# Design review: a nanobody against a bacterial toxin

Target, a bacterial toxin or one domain of it: MKVHKSALKHGIPEEDSIYAATWALWIEDLDEDSPARQLRLGFDQSGRLLEIVLLVFDSGNELIIHSMKARPHMKNLLP

Starting nanobody, numbered sequentially along the chain: EVQLVESGGGVVQPGGSLRLSCVASRIGFDQELIAWYRQTPGNQRDWLATIEDDEDTEYADSVKGRFTVSRDNAKNTVYLQMNSLRPEDTALYYCRDIEYEYWGQGTLVTVSS

Backbone model:
Amino acid sequence: MKVHKSALKHGIPEEDSIYAATWALWIEDLDEDSPARQLRLGFDQSGRLLEIVLLVFDSGNELIIHSMKARPHMKNLLP
Amino acid sequence: EVQLVESGGGVVQPGGSLRLSCVASRIGFDQELIAWYRQTPGNQRDWLATIEDDEDTEYADSVKGRFTVSRDNAKNTVYLQMNSLRPEDTALYYCRDIEYEYWGQGTLVTVSS
Repeated sequence: MKVHKSALKHGIPEEDSIYAATWALWIEDLDEDSPARQLRLGFDQSGRLLEIVLLVFDSGNELIIHSMKARPHMKNLLP
Repeated sequence: EVQLVESGGGVVQPGGSLRLSCVASRIGFDQELIAWYRQTPGNQRDWLATIEDDEDTEYADSVKGRFTVSRDNAKNTVYLQMNSLRPEDTALYYCRDIEYEYWGQGTLVTVSS
């Protein structure tokens, strides 16, 4: 799992983004296109809920392209 | 507004090669995460390849080994080198900026004897 620099623009450290994406509580495909684009919601190690977008390639490699503190309405997706 | 512009399409015989280019319409817009797609009428578009600004690449299994994506950062240009072309590669080819969701209008590639 790699973090693209576009995912750093909201000040979320790479380590926190990887942790939240790895242990995500919610995973949803955002479209039917390829490479697969997923929304993931997960907590970082400091307890922030992160809103993450990542790509999944045919190789199985994953690239985080967006990471930010989750917008308030996103909590409604959590189980 | 930014538009991506594809070029380099044309008619080529089976087994031939073409090199496509993708540039941004606005000076100063950096192409940091670019993907190539193709589409035939009545079908969903096919993802082909993705390249990052650090030149890390990913390929669809269907074109791996025949197509190579590359970039020239000095020219802010992304390329798709297509080798061993087949009639089924005939399509409209697009580049896409995945980060900002910009698309080009496409360049037509026709593979025919």

All structures and outcomes here come from prediction, and none has been measured.

## Trial 1: p.Glu32Pro, p.Asp56Gln, p.Tyr59Arg, p.Glu101Val

With p.Glu32Pro, p.Asp56Gln, p.Tyr59Arg and p.Glu101Val in place, predicted binding falls sharply, so the starting design remains the baseline.

Each binding loop gives up a salt bridge. In CDR1, Pro32 loses target Lys5; in CDR2, Gln56 only hydrogen-bonds to target Lys2; in CDR3, Val101 loses target Arg37. Binder position 59 has little contact either way. Lost charge pairing is a plausible cause, though no mutation is isolated.

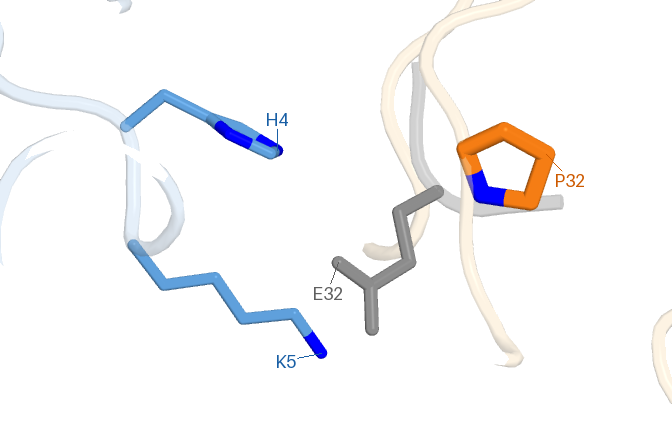
The p.Glu32Pro site, with the old side chain gray, the new one orange, and target His4 and Lys5 blue. The close-ups each come from a single predicted structure, whose polar contacts are dashed; only those that persist from model to model count as bonds in the text.

## Trial 2: p.Asp30Ser, p.Ile98Leu

The p.Asp30Ser and p.Ile98Leu variant's predicted affinity seems about the same as the baseline's, and neither mutation is kept.

Binder position 30 has no stable contact with either side chain. In CDR3, Leu98 trades packing against target Leu55 for a backbone hydrogen bond to target Arg37, perhaps an even exchange.

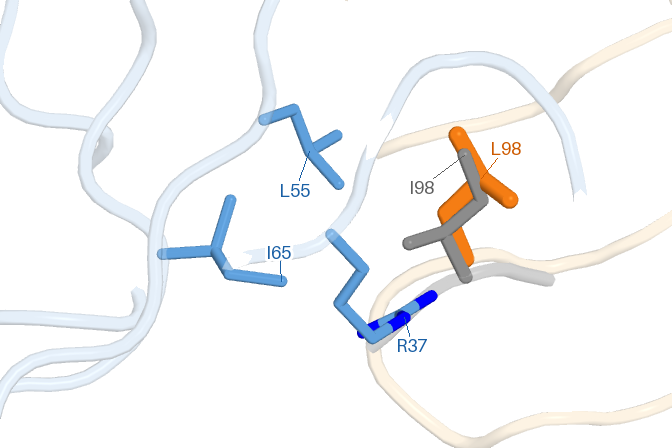
The p.Ile98Leu site with target Arg37, Leu55 and Ile65.

## Trial 3: p.Glu32Leu, p.Thr50Ala, p.Glu52Leu, p.Glu58Ser

Introduced together, p.Glu32Leu, p.Thr50Ala, p.Glu52Leu and p.Glu58Ser severely compromise predicted affinity. The baseline stands.

The variant cannot be placed reliably on the target, so its contacts are unknown. In the baseline, binder Glu32 and Glu52 pair with target Lys5 and Lys2, binder Thr50 rests on target Phe57, and binder Glu58 hydrogen-bonds to target Ser59 and Asn61. Replacing them all probably removes too much support.

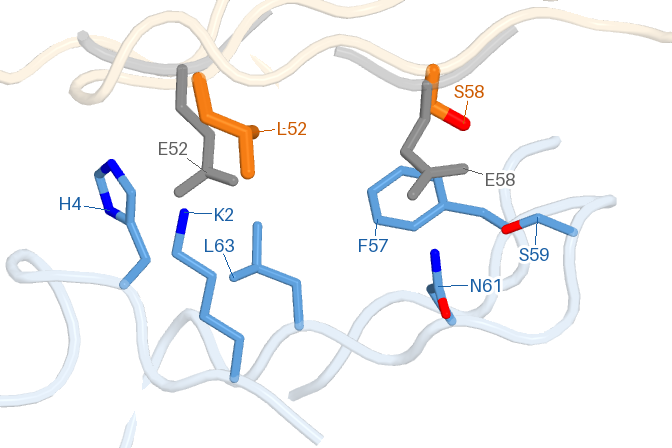
The p.Glu52Leu and p.Glu58Ser sites, overlaid on the baseline pose, with target Lys2, His4, Phe57 and Asn61.

## Trial 4: p.Glu55Thr, p.Asp56Phe

If you make p.Glu55Thr and p.Asp56Phe in CDR2, predicted binding goes down. Both are dropped.

Binder position 55 never engages steadily. Phe56 lies against target Lys2, Phe57 and Leu63 but cannot form the aspartate's salt bridge to Lys2. Nearby, binder Glu52 stops packing against Lys2 and Leu63 and takes over from binder Asp53 in hydrogen-bonding to target His4. The ring may not repay what it displaces.

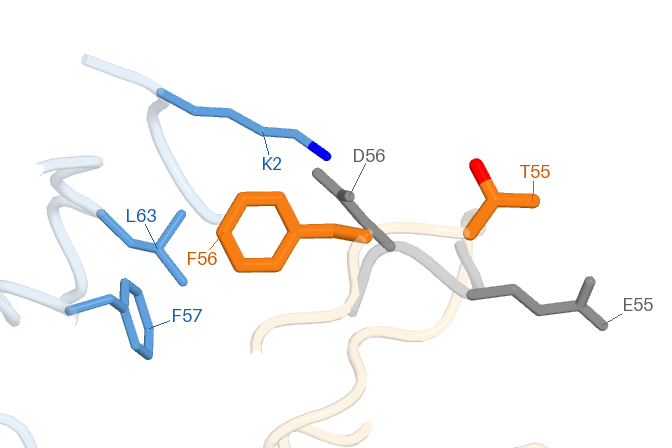
The p.Asp56Phe and p.Glu55Thr sites with target Lys2, Phe57 and Leu63.

## Trial 5: p.Gln31Asp, p.Asp56Phe

For p.Gln31Asp with p.Asp56Phe, the call is weaker predicted binding, and the baseline is unchanged.

The binder's new Asp31 forms a salt bridge with target Lys5, while neighboring Glu32 loses its packing there. Binder Phe56 makes the same trade as before, again at some cost to Glu52. An extra acid in CDR1 apparently fails to compensate.

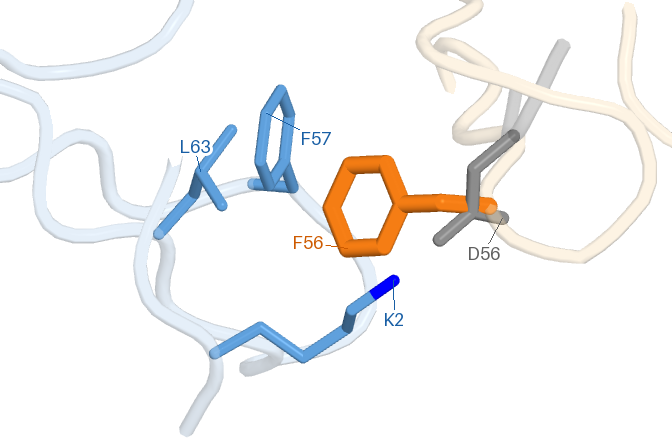
The p.Asp56Phe site with target Lys2, Phe57 and Leu63.

## Trial 6: p.Leu33Val

Against this target, p.Leu33Val is predicted to be strongly unfavorable and is set aside.

Binder Leu33 grazes target His4, Leu55, Leu63 and Ile65. The shorter valine settles against His4, while binder Glu52 loses its packing there and binder Glu32 loses its salt bridge to target Lys5. Shortening this CDR1 side chain may shift its neighbors, at a cost that new CDR3 hydrogen bonds to target Ser6 and Arg37 do not cover.

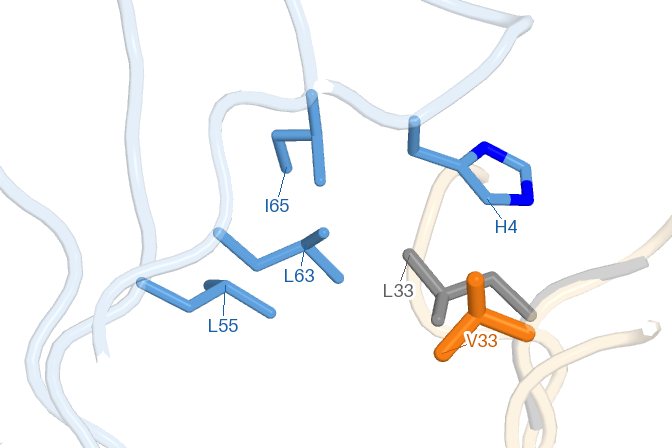
The p.Leu33Val site with target His4, Leu55, Leu63 and Ile65.

## Trial 7: p.Asp30Ser, p.Asp56Phe

With p.Asp30Ser and p.Asp56Phe in place, modelled binding falls, and the baseline holds.

Binder Ser30 finds no steady partner, and the contacts around Phe56 change as in trial 4. The recurring loss with different companions suggests that replacing Asp56, the partner of target Lys2, is costly in this background.

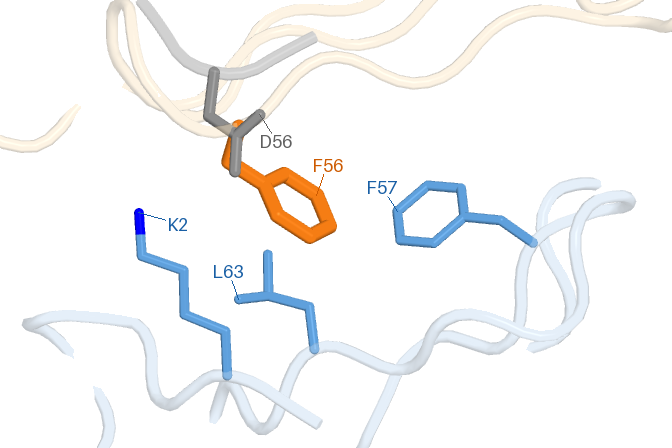
The p.Asp56Phe site beside target Lys2, Phe57 and Leu63.

## Trial 8: p.Asp56Arg

The p.Asp56Arg variant's computed affinity appears lower than the baseline's, so it is not kept.

Binder Arg56 lies against target Lys2, putting like charges where a salt bridge stood, and binder Glu52 loses its packing on that lysine. Repulsion may contribute, but the uncharged Phe56 variants also lose ground, so the missing acid is the simpler shared explanation.

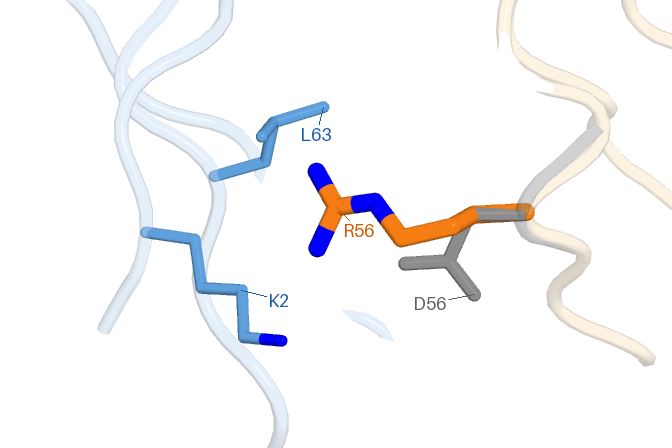
The p.Asp56Arg site with target Lys2 and Leu63.

## Trial 9: p.Leu33Val, p.Asp56Phe, p.Ile98Leu, p.Glu101Asn

Introduced together, p.Leu33Val, p.Asp56Phe, p.Ile98Leu and p.Glu101Asn improve predicted affinity. All four enter the baseline.

Val33 contacts target His4 and Leu63, and Phe56 covers target Lys2, Phe57 and Leu63. Leu98 spans target Pro35 and Leu55 and makes a backbone hydrogen bond to target Arg37, where Asn101 replaces a salt bridge with packing. Binder Glu32 lets go of target Lys5, but binder Asp53 now pairs with Lys2, possibly standing in for Asp56.

Three of these mutations appear earlier in neutral or losing variants. They may cooperate here as a broader nonpolar surface, but p.Glu101Asn is untested alone, and no single mutation earns the credit.

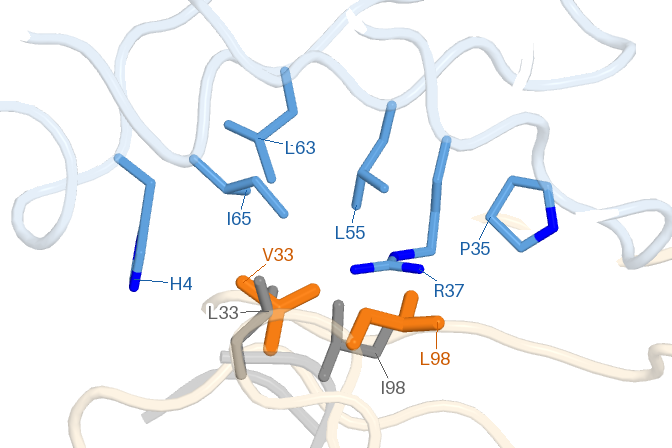
The p.Ile98Leu and p.Leu33Val sites with target His4, Pro35, Arg37, Leu55 and Leu63.

## Trial 10: p.Glu58Arg

If you make p.Glu58Arg in this new baseline, predicted binding goes down steeply. Glu58 stays.

The arginine keeps this CDR2 position's contact with target Phe57 but loses the hydrogen bonds to target Ser59 and Asn61, and it brings positive charge near target Lys2. Binder Trp47 also slips off Phe57. Lost polar contacts and repulsion probably both matter.

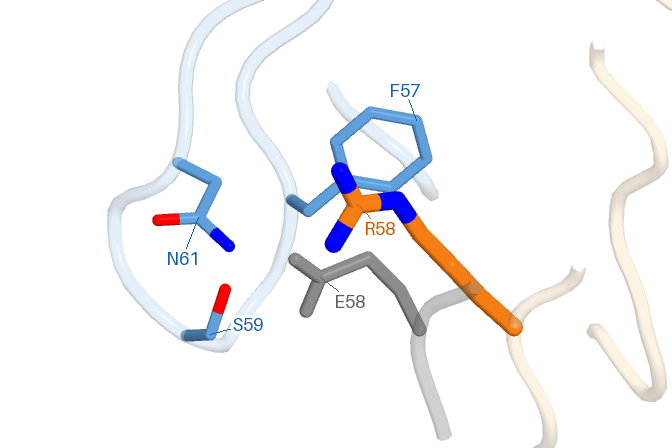
The p.Glu58Arg site with target Phe57, Ser59 and Asn61.

## Trial 11: p.Arg96His

For p.Arg96His, the call is much weaker predicted binding, and the baseline keeps its arginine.

Binder Arg96, in CDR3, sits near the like charge of target Arg37 but forms a salt bridge with target Asp31. Histidine, shorter and mostly neutral, holds no stable contact, and binder Asn101 comes away from Arg37. The salt bridge seems to outweigh any repulsion.

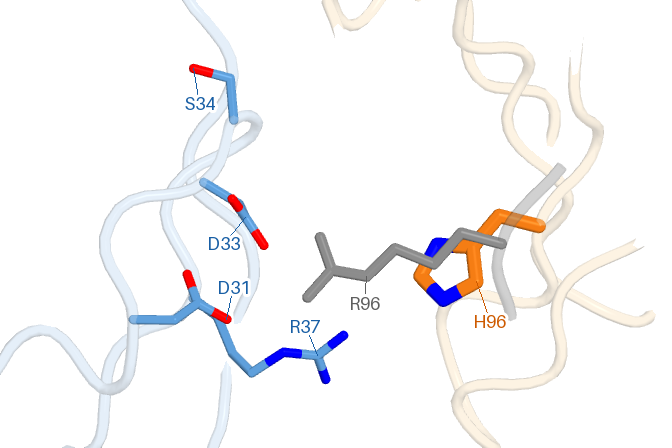
The p.Arg96His site with target Asp31, Asp33, Ser34 and Arg37.

## Trial 12: p.Glu99Val

Against this target, p.Glu99Val is predicted to be favorable, and it joins the baseline.

Binder Glu99, in CDR3, lies against target His4 and Ser6 and hydrogen-bonds to the serine. Valine instead meets target Ile65. The gain plausibly comes from matching nonpolar surfaces while avoiding the cost of stripping water from a carboxylate that has no salt-bridge partner on the target.

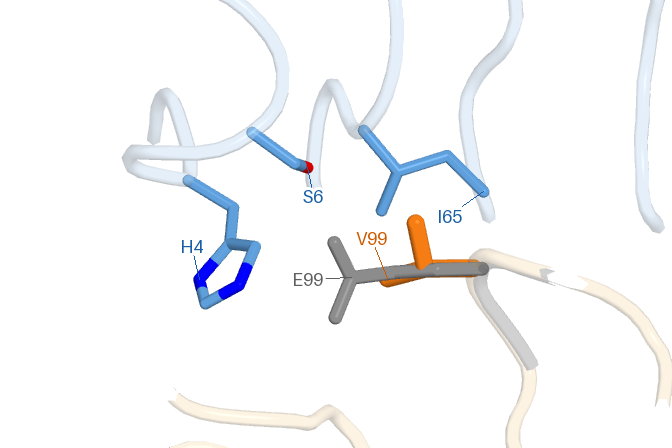
The p.Glu99Val site with target His4, Ser6 and Ile65.

## Trial 13: p.Glu32Ile, p.Glu52Ala

With p.Glu32Ile and p.Glu52Ala in place, predicted binding rises. Both are carried forward.

Binder Glu32 has no steady partner by now, and Ile32 only brushes target His4. Ala52 gives up the glutamate's packing and its salt bridge to target Lys2, and bonds to His4 through the backbone. Binder Asp53 also releases Lys2. Meanwhile, binder Asp30 pairs with target Lys5, and binder Arg96 replaces binder Arg45 as the partner of target Asp33. The benefit may lie in this rearrangement, but the two mutations cannot be separated.

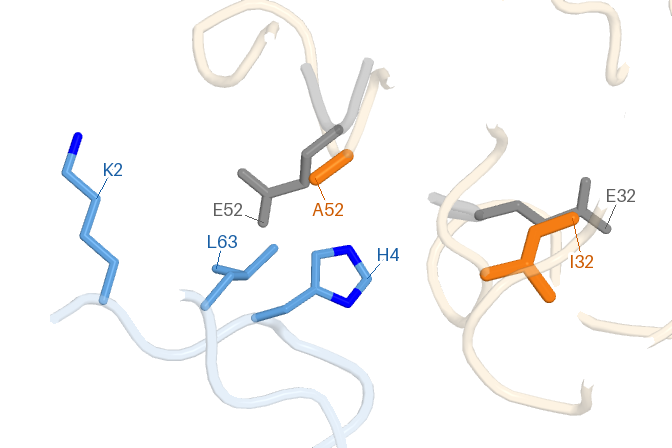
The p.Glu52Ala and p.Glu32Ile sites with target Lys2, His4 and Leu63.

## Trial 14: p.Arg96Leu

The p.Arg96Leu variant's computed affinity appears far lower than the baseline's, and it is discarded.

Leucine forfeits the salt bridges to target Asp31 and Asp33 and finds nothing in exchange. Binder Arg45 returns to target Asp33, seemingly too little to compensate. As with histidine, the result suggests that this acidic loop calls for a long, positive side chain.

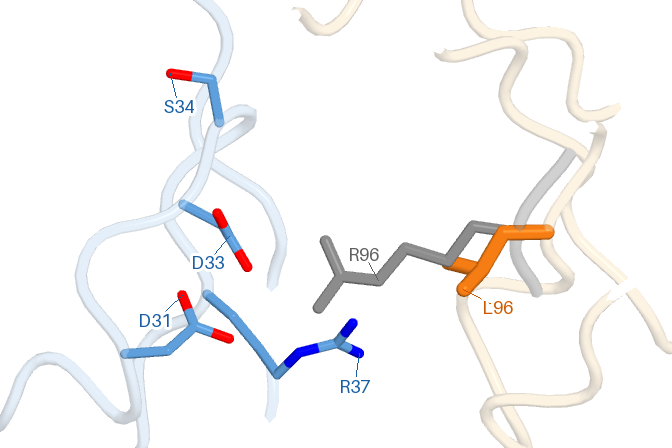
The p.Arg96Leu site with target Asp31, Asp33, Ser34 and Arg37.

## Trial 15: p.Asp30Ser, p.Ile34Val

Introduced into CDR1, p.Asp30Ser and p.Ile34Val leave predicted affinity roughly conserved. The baseline is unchanged.

Binder Ser30 still touches target Lys5, though without the salt bridge, and binder position 34 has no lasting contact either way. This charge pair may therefore contribute little.

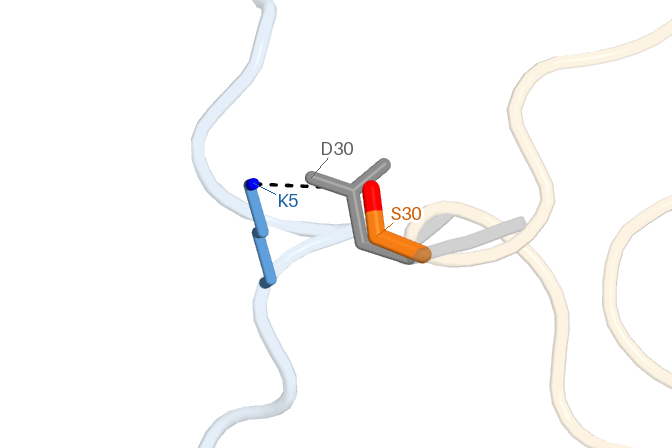
The p.Asp30Ser site with target Lys5.

## Trial 16: p.Asp30Tyr, p.Ala52Leu

If you make p.Asp30Tyr and p.Ala52Leu, modelled binding drops sharply. Neither is kept.

Binder Tyr30 retains packing but no salt bridge with target Lys5. Binder Leu52 reaches target His4 and Leu63, while binder Phe56 loses target Lys2 and Leu63 and binder Trp47 loses target Phe57. Since trial 15 tolerates losing the same salt bridge, crowding by Leu52 is plausible, although the bulky tyrosine cannot be excluded.

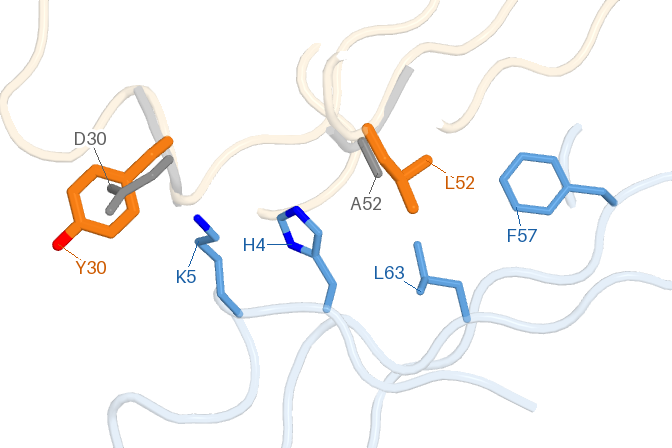
The p.Asp30Tyr and p.Ala52Leu sites with target His4, Lys5, Phe57 and Leu63.

## Trial 17: p.Arg96Glu, p.Val99Leu

For p.Arg96Glu with p.Val99Leu, the call is far weaker predicted binding. The baseline stands.

Binder Glu96 reverses the charge facing target Asp31 and Asp33 and loses contact with them. Binder Leu99 keeps target Ile65 and exchanges target Ser6 for His66. The earlier single mutations make position 96 the likelier cause, leaving the leucine's effect unresolved.

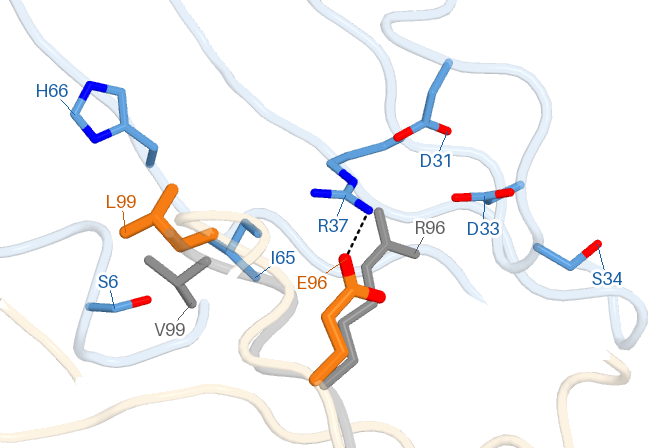
The p.Val99Leu and p.Arg96Glu sites with target Ser6, Asp31, Asp33, Ile65 and His66.

## Trial 18: p.Gln31Met, p.Phe56Met, p.Leu98Ile, p.Asn101Phe

Against this target, p.Gln31Met, p.Phe56Met, p.Leu98Ile and p.Asn101Phe are predicted to be strongly unfavorable together, and none is adopted.

Binder Met31 and Phe101 rest against target Lys5 and Arg37, respectively. However, Met56 loses target Lys2, and Ile98 loses target Pro35 and the backbone bond to Arg37. Binder Arg96 also parts from target Asp31. These scattered losses may add up.

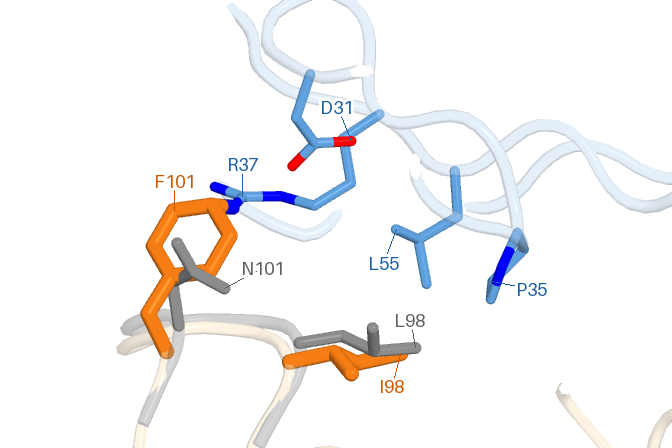
The p.Leu98Ile and p.Asn101Phe sites with target Asp31, Pro35, Arg37 and Leu55.

## Trial 19: p.Gln31Asp, p.Ile32Leu, p.Phe56Tyr, p.Glu58Arg

With p.Gln31Asp, p.Ile32Leu, p.Phe56Tyr and p.Glu58Arg in place, predicted binding falls, and the baseline is retained.

Binder positions 31 and 32 remain peripheral, and Tyr56 preserves the phenylalanine's contacts. Binder Arg58 hydrogen-bonds to target Asn61 but not Ser59, and binder Arg96 loses target Asp33. Trial 10 makes Arg58 a suspect, and keeping the Asn61 bond may explain the milder loss here.

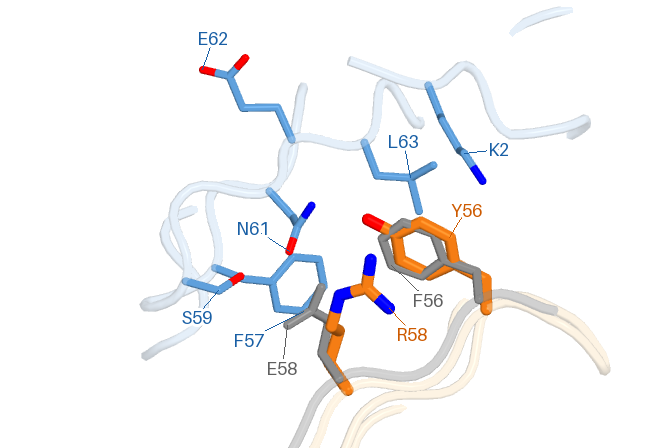
The p.Phe56Tyr and p.Glu58Arg sites with target Lys2, Phe57, Ser59, Asn61 and Leu63.

## The final design

The best design comes from trial 13: EVQLVESGGGVVQPGGSLRLSCVASRIGFDQIVIAWYRQTPGNQRDWLATIADDEFTEYADSVKGRFTVSRDNAKNTVYLQMNSLRPEDTALYYCRDLVYNYWGQGTLVTVSS

It carries p.Glu32Ile, p.Leu33Val, p.Glu52Ala, p.Asp56Phe, p.Ile98Leu, p.Glu99Val and p.Glu101Asn. Its predicted binding is far better than the starting design's, and its interface is modelled with confidence.

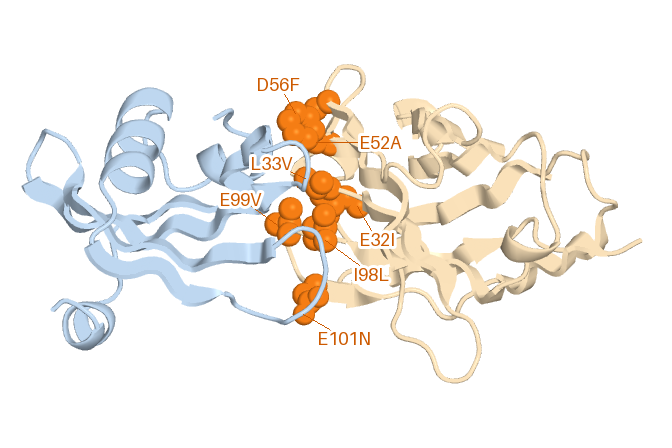
The final complex, with the target pale blue, the binder pale orange and the mutated side chains as orange spheres.

## What this target wants from a binder

The predictions most clearly favor two charged anchors on the binder: Arg96 facing target Asp31 and Asp33, and Glu58 hydrogen-bonding to target Ser59 and Asn61.

Around these, they favor nonpolar packing. Val99 against target Ile65 has direct support. Val33 at target His4, Phe56 over target Phe57 and Leu63, and Leu98 across target Pro35 and Leu55 are supported only as a set, along with neutral Asn101 beside target Arg37. A small residue at 52 is likewise favored in company with Ile32. Binder Tyr37, Trp47 and Thr50 complete the surface against target Ser34, Pro35 and Phe57, though none is tested alone.

The predictions argue against removing the positive charge at 96, placing arginine near target Lys2 and, less certainly, putting leucine at 52. They also caution against taking Val33 or Phe56 out of their set, since both appear in weaker variants without it.